Engineer: The target is the molybdopterin synthase sulfur carrier subunit from Actinopolyspora: MEPERNVPTSRPEHAGGAATDSPERAPSGGVRVLVRYFAGARAAAGTAEENVEVTPAEADSGVTVSDVLRQVLAAHDARLGRVVAACSFLVDGVAVRDESTPVSDGSEVDVLPPFAGG

The starting binder is a nanobody, numbered sequentially along its chain: QVQLQESGGGVVGPGGSLRLACAFSGRGSSTYNMAWFRQTPGEERDFVAAINKDGTSTSYGDFVEGRFTITRDNAKNTVNLQMNFLKPEDTADYYCAAQRSRPSGPADLYWGQGTQVTVSS

Predicted starting complex, target first:
């Protein structure tokens, strides 16, 4: 991997985003997702939906449902955490089978608690 | 394993009625909570109605305003959505969903293919 000596060493201070007015859009790998809460999850979250800025657990690894949930739970209290533990999820309308499912910038994540009280 | 097939969509005038059906293929429909959602192209997905495993608890989206009724018949492995007083804004693809909690991890969730409801003219 010798070619990369000329990329990382010479460019950290003028990496394209360093001087920009919108650093949150820099190449951090982060995304903005719309999280929508249904039924009891909405009551526990205190809102029907929110935009969430999510960075991956590892740089350049992409954002997953697990990352989104971690960010959401960090911003809410334990009530939402208990509800989320029983939920199913959609990413852009597609059912999530496990939390490693990737999430893209601009995606919608739906939080679906047990239908009709489970 | 689980397959859901919606039917009963169609075209009706404002104020009309339709009855949607969701057929559950596979065993154990009575172990699933069931729901209806709807979606129009390019717009957000909306929760319509849900009914628990034994049919004793139901819930509805705010926009339903008492116009729709969800029921289930576990002997026939079906879930129905009776839709009355339909409005043009009810025009959407309607999807049946089946959900079952797990001891750990995300709950199981399955979707049908959808049935179109068009309220116009």
């Amino acid at each position: 991997m010798e070619p990369e000596r000329n990329v990382p060493t010479s460019r950290p201070e003028h990496a394209g985003g360093a001087a920009t007015d919108s650093p949150e859009r820099a190449p951090s790998g982060g995304v903005r997702v719309l999280v929508r809460y249904f039924a009891g999850a909405r009551a526990a979250a205190g809102t029907a939906e929110e935009n969430v800025e999510v960075t991956p657990a590892e740089a350049d690894s992409g954002v997953t449902v697990s990352d989104v949930l971690r960010q959401v739970l960090a911003a809410h209290d334990a009530r939402l955490g208990r509800v989320v533990a029983a939920c199913s999820f959609l990413v852009d309308g597609v059912a999530v089978r496990d939390e490693s499912t990737p999430v893209s910038d601009g995606s919608e994540v739906d939080v679906l608690p047990p239908f009709a009280g489970g | 394993q689980v397959q859901l097939q919606e039917s009963g969509g169609g075209v009706v005038g404002p104020g009309g009625s339709l009855r949607l059906a969701c057929a559950f293929s596979g065993r154990g429909s009575s172990t699933y909570n069931m729901a209806w959602f709807r979606q129009t192209p390019g717009e957000e997905r909306d929760f319509v109605a849900a009914i628990n495993k034994d049919g004793t608890s139901t819930s509805y989206g705010d926009f339903v305003e008492g116009r729709f009724t969800i029921t289930r018949d576990n002997a026939k492995n079906t879930v129905n959505l009776q839709m009355n007083f339909l409005k043009p804004e009810d025009t959407a693809d309607y999807y049946c969903a089946a959900q079952r909690s797990r001891p750990s991890g995300p709950a199981d969730l399955y979707w049908g293919q959808g049935t179109q409801v068009t309220v116009s003219s």

Where do they meet?

Analyst: At the target's C-terminal tail, L112 to G118, and a neighboring surface that includes S88, L90 and R97. The binder's N33, A35, F37, A50, A97, Q99 and L109 gather around target F115. CDR2 lies along the tail, while CDR3 also covers the neighboring surface. All structures and binding effects here are computed, not measured, and may be mistaken.

Engineer: Call the best design so far the parent sequence. I claim the CDR2 mutant S59I binds better than it. Agree or disagree?

Analyst: Disagree; it is predicted to bind worse. Serine only grazes target A116, and isoleucine packs against it. However, binder E44 stops packing on target R36 and forms a salt bridge with target R42. That distant rearrangement may offset the added contact.

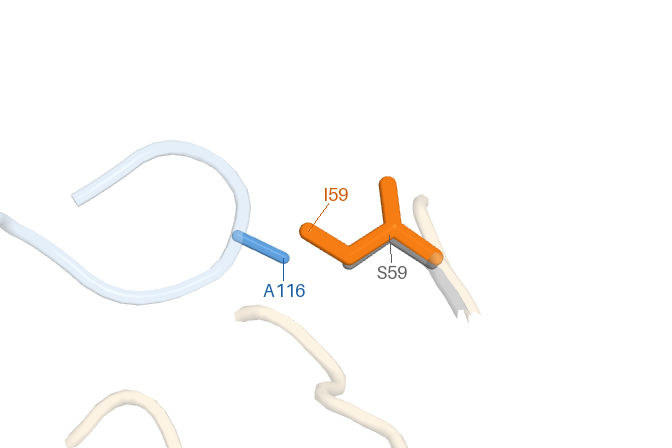
S59I near target A116, with the old binder laid onto the new pose, the old side chain gray, the new one orange and the target blue. In every panel, a dashed line is a polar contact in that particular model; only those that persist from model to model count as bonds in the text.

Engineer: What would you anticipate from A50N, also in CDR2?

Analyst: A large predicted decline. Alanine fits against target F115 and A116, whereas the mutant has no reliable modelled pose. A larger, polar amide probably suits this close, nonpolar spot poorly.

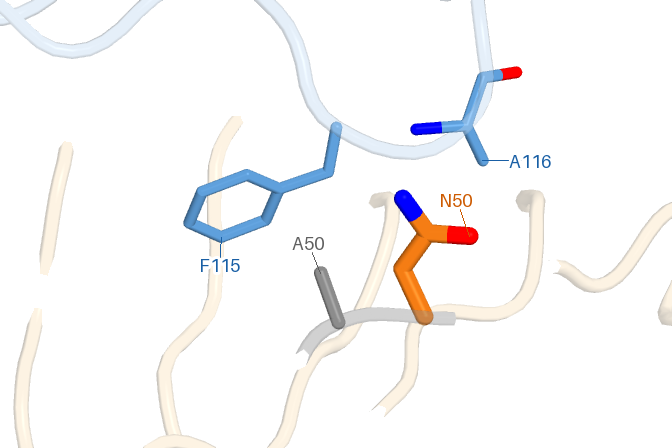
A50N with target F115 and A116.

Engineer: Choose a label for the CDR2 swap N52I: beneficial, detrimental or neutral.

Analyst: Detrimental, by prediction. Asparagine hardly reaches target A116, while isoleucine packs on it. That contact doesn't explain the decline, though a branched hydrophobe may be a poor neighbor for the tail's polar backbone.

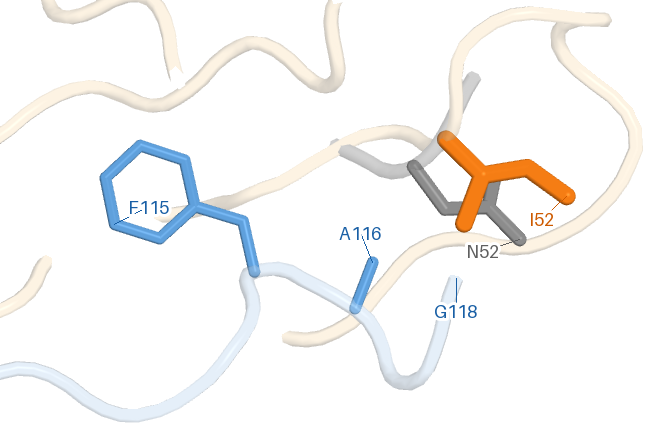
N52I with target F115, A116 and G118.

Engineer: Is K53P, next door, a gain-of-affinity swap?

Analyst: No, it reduces computed affinity. Lysine brushes target G118, and proline makes no consistent contact. Binder N33 also loses its hydrogen bond to the target F115 backbone, and binder F37 leaves target F38. Proline's restricted backbone may disturb how the binder seats.

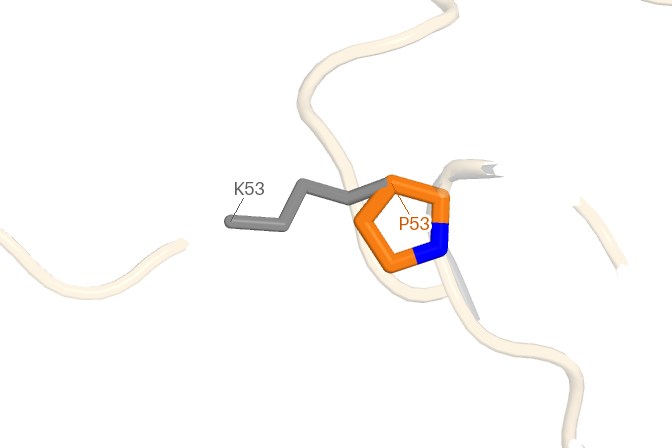
K53P, with the old binder laid onto the new pose and no target residue close enough to draw.

Engineer: Does A35S in CDR1 enhance binding?

Analyst: No, it reduces predicted binding. Both side chains pack on target F115, and binder A107 even gains a backbone hydrogen bond to target S88. The likely cost is a hydroxyl placed against a nonpolar ring.

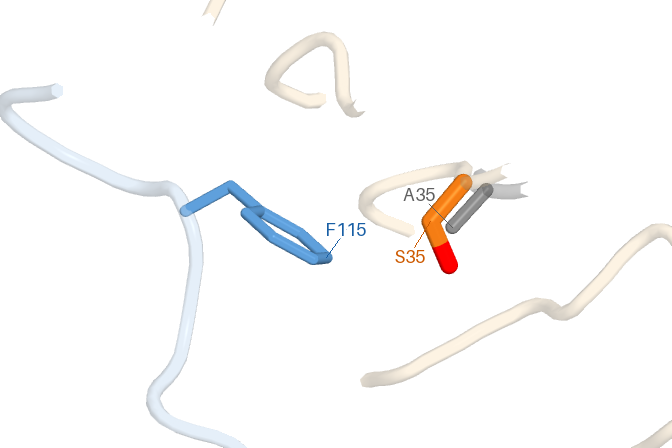
A35S with target F115.

Engineer: Is the mutant pairing S57F in CDR2 with Y110S in CDR3 predicted to bind more strongly?

Analyst: No, it appears to bind more weakly. In the parent sequence, S57 hydrogen-bonds to the target A116 backbone and Y110 packs on target R97. The swaps remove the bonding hydroxyl from one and the ring from the other. The resulting pose is uncertain, and either swap could be responsible.

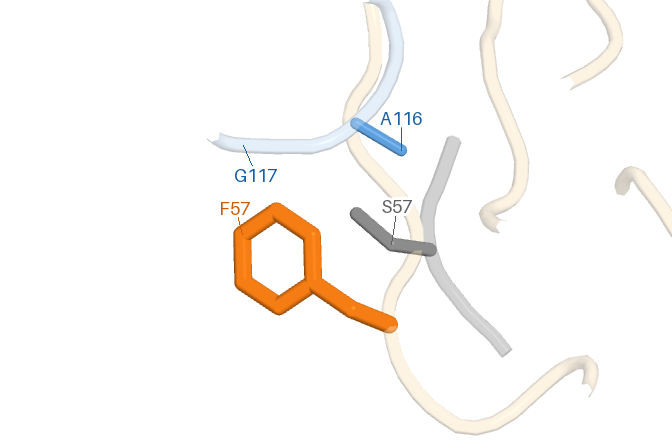
S57F with target A116 and G117.

Engineer: Claim: the CDR3 mutant A107T beats the parent sequence. Do you agree?

Analyst: I disagree; modelled binding is worse. Alanine packs on target S88 and pairs backbone to backbone with target C87. Threonine keeps both and adds hydrogen bonds to the backbones of target A86 and C87, but binder F37 loses target F38. The extra bulk may nudge the binder out of register.

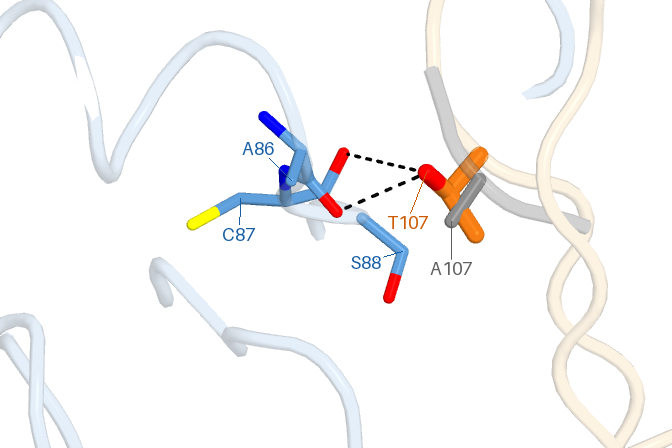
A107T with target A86, C87 and S88.

Engineer: What would you expect of Q99S in CDR3?

Analyst: A steep drop in predicted binding. Glutamine hydrogen-bonds to target S88 and the backbones of target L112, P113 and F115, while packing on P114 and F115. Serine is presumably too short to span that network, and no dependable pose emerges.

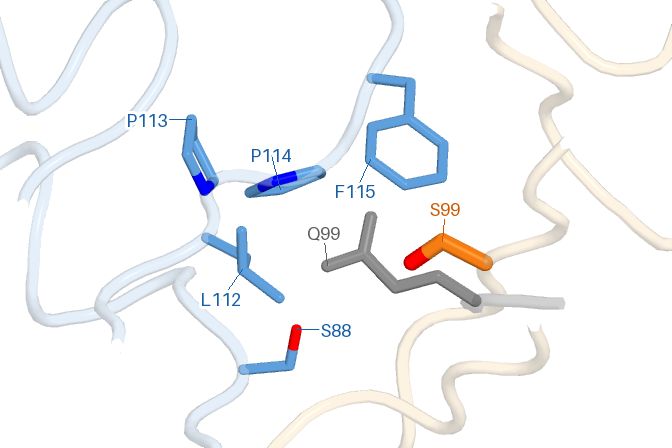
Q99S with target S88, L112, P113, P114 and F115.

Engineer: How would you label A50G in CDR2 together with A98P in CDR3?

Analyst: Strongly detrimental in the prediction. Binder A50 packs on target F115 and A116, while A98 just skims F115. The mutant's placement is unreliable. Glycine removes a packing methyl and proline may distort the base of CDR3, but their effects can't be separated.

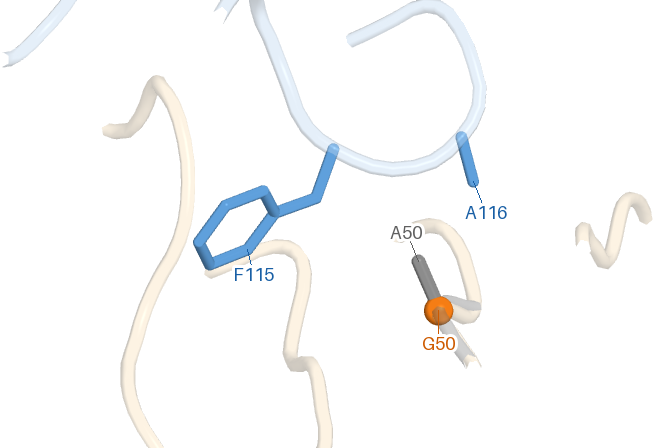
A50G with target F115 and A116, the mutant laid onto the earlier design's pose.

Engineer: Does L109I in CDR3 gain affinity?

Analyst: Yes, predicted affinity improves, so this mutant becomes the parent sequence. Leucine packs on target S88, L90, A95 and F115. Isoleucine gives up L90, keeps the others and gains a backbone hydrogen bond to target R97. Branching nearer the backbone may position the loop better while preserving nonpolar contact.

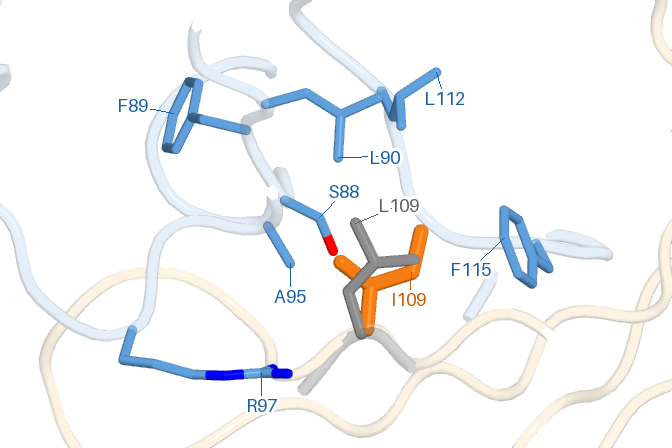
L109I with target S88, F89, L90, A95, R97, L112 and F115.

Engineer: Does I51E in CDR2 enhance binding?

Analyst: Yes, modelled binding is enhanced, and the swap joins L109I in the parent sequence. Either residue makes only glancing contact with target A116, so the effect looks indirect. Binder N52 now packs on target A116 and G118, and binder S59 on A116, although binder N33 loses its hydrogen bond to target F115. CDR2 seems to settle closer to the tail.

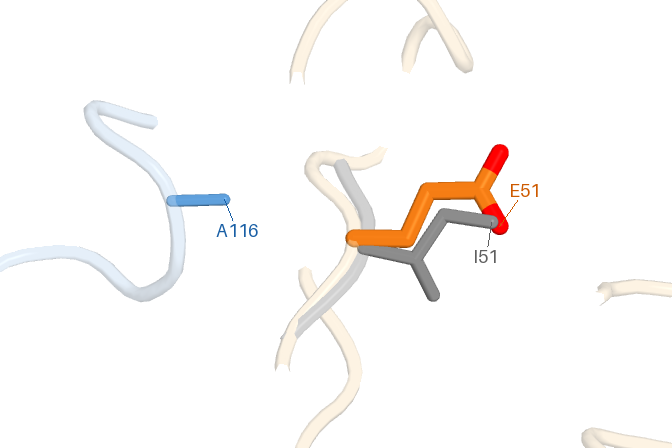
I51E near target A116, with the old binder laid onto the new pose.

Engineer: Is the CDR3 mutant D108E predicted to bind more strongly?

Analyst: No, it appears comparable, and D108 stays. Aspartate lightly touches target R97, and glutamate lightly touches target S88. The charge is conserved, and the added length seems to find nothing useful.

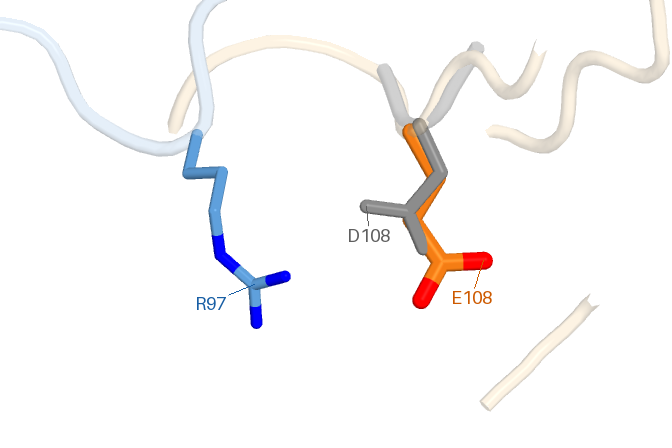
D108E with target R97.

Engineer: Suppose I claim A107R improves on the parent sequence. Agree or disagree?

Analyst: Disagree; it is predicted to bind far worse. Arginine retains alanine's contacts with target C87 and S88, adds packing on target A86, C87 and P114, and hydrogen-bonds to the A86 and G118 backbones. Meanwhile, binder N52 loses its packing on the tail, and binder Q99 its bond to target L112. As with threonine, a larger residue here appears to gain local contacts at the expense of others.

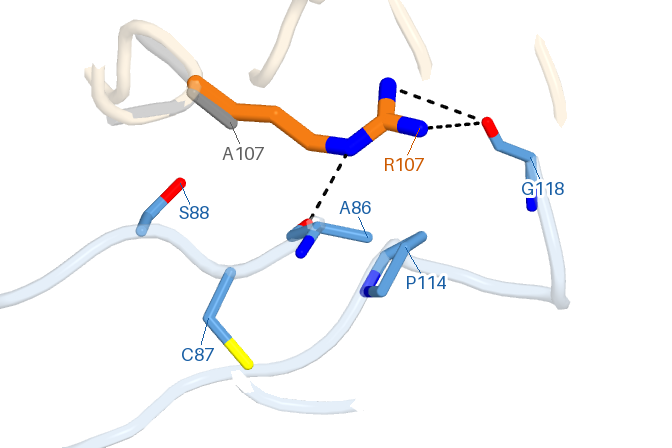
A107R with target A86, C87, S88, P114 and G118.

Engineer: What do you anticipate for P106G in CDR3?

Analyst: A decline in computed binding. Proline packs on target F89, D98 and E99. Glycine trades those contacts for a backbone hydrogen bond with target A85, and the pose moves. That bond apparently cannot make up for the missing side chain.

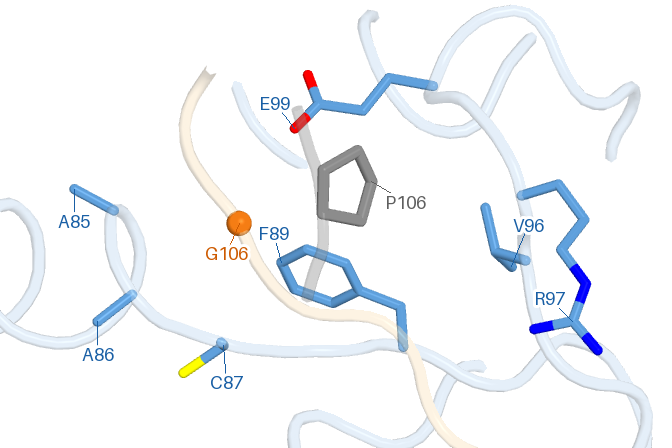
P106G with target A85, A86, C87, F89, V96, R97 and E99.

Engineer: And two CDR3 swaps together, P106Y and Y110W: beneficial, detrimental or neutral?

Analyst: Beneficial, as predicted, and both enter the parent sequence. Tyrosine keeps proline's packing on target F89 and E99, leaves D98, and reaches the nonpolar L69, V84 and A85. It also pairs with the A85 backbone. Tryptophan packs on target R97 as the old tyrosine does, and binder R102 gains a salt bridge with target E99. Filling the nonpolar patch is a plausible explanation, but neither swap can be credited alone.

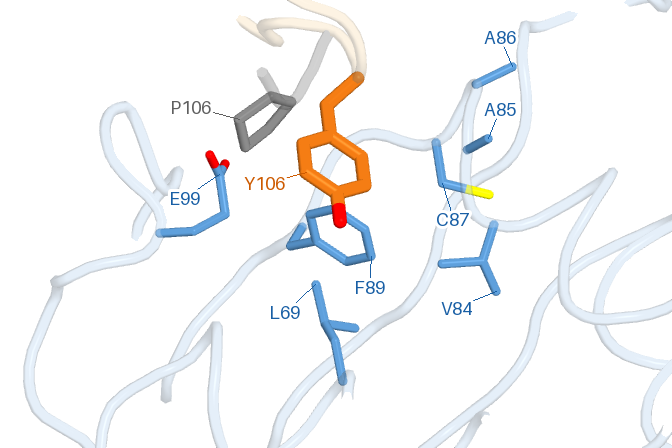
P106Y with target L69, V84, A85, A86, C87, F89 and E99.

Engineer: Do E51M and N52Y together in CDR2 raise affinity?

Analyst: No, predicted affinity falls sharply. Methionine loses glutamate's faint touch on target A116. Tyrosine still packs on A116, but lacks asparagine's packing and backbone hydrogen bond at target G118. Binder N33 also leaves G118, and binder A50 and S57 lose their contacts with A116. The hold on the tail seems to loosen, through either swap or both.

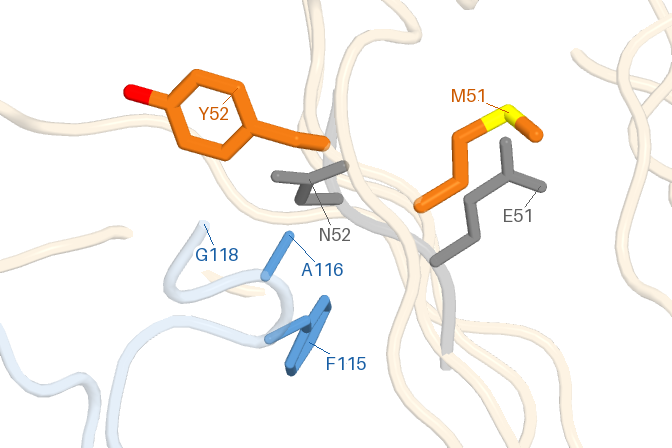
N52Y and E51M with target F115, A116 and G118.

Engineer: Does N33G in CDR1 with S57D in CDR2 enhance binding?

Analyst: No, it greatly reduces modelled binding. Asparagine packs on target F115 and G118, whereas glycine scarcely meets F115. Aspartate exchanges serine's hydrogen bond to the target A116 backbone for one to G117, where it also packs. Binder N52 stops packing on target G118, and binder Y106 loses its bond with target A85. Lost packing or a negative charge near the target's C-terminus could each contribute.

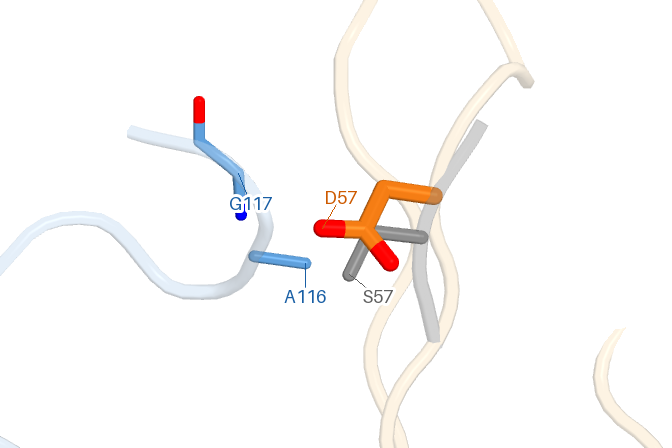
S57D with target A116 and G117.

Engineer: Which design is best overall?

Analyst: The one carrying I51E, P106Y, L109I and Y110W: QVQLQESGGGVVGPGGSLRLACAFSGRGSSTYNMAWFRQTPGEERDFVAAENKDGTSTSYGDFVEGRFTITRDNAKNTVNLQMNFLKPEDTADYYCAAQRSRPSGYADIWWGQGTQVTVSS

It is predicted to bind far better than the starting nanobody, with a confidently modelled interface.

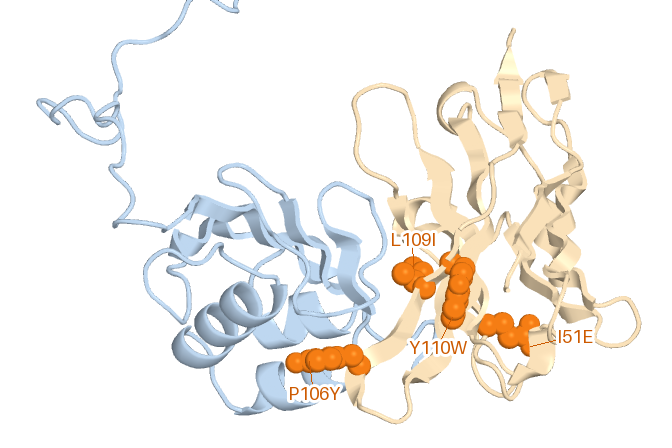
The whole final complex, with the target pale blue, the binder pale orange and side chains that differ from the start as orange spheres.

Engineer: So what does this target want from a binder?

Analyst: The predictions favor a close, largely nonpolar fit around target F115, with alanines at binder 35 and 50 and isoleucine at 109. They favor glutamine at binder 99, long enough to tie target S88 to the tail's backbone. Toward the tip, the best design keeps the compact, neutral, polar N33, N52 and S57, with E51 apparently helping indirectly.

In CDR3, they favor a small residue at 107, paired with the target C87 backbone. They also favor aromatics at 106 and 110, assessed only together, against the target's L69, V84 and F89 patch and R97 respectively. Binder E44, R102 and D108 supply complementary charges to target R36, E99 and R97.

They disfavor polar replacements at binder 35 and 50, large hydrophobes at 52 or 59, proline at 53, shortening 99, glycine at 106 and bulk at 107. Extra contact at one residue is no sign of better predicted binding, especially when it costs the hold on the tail.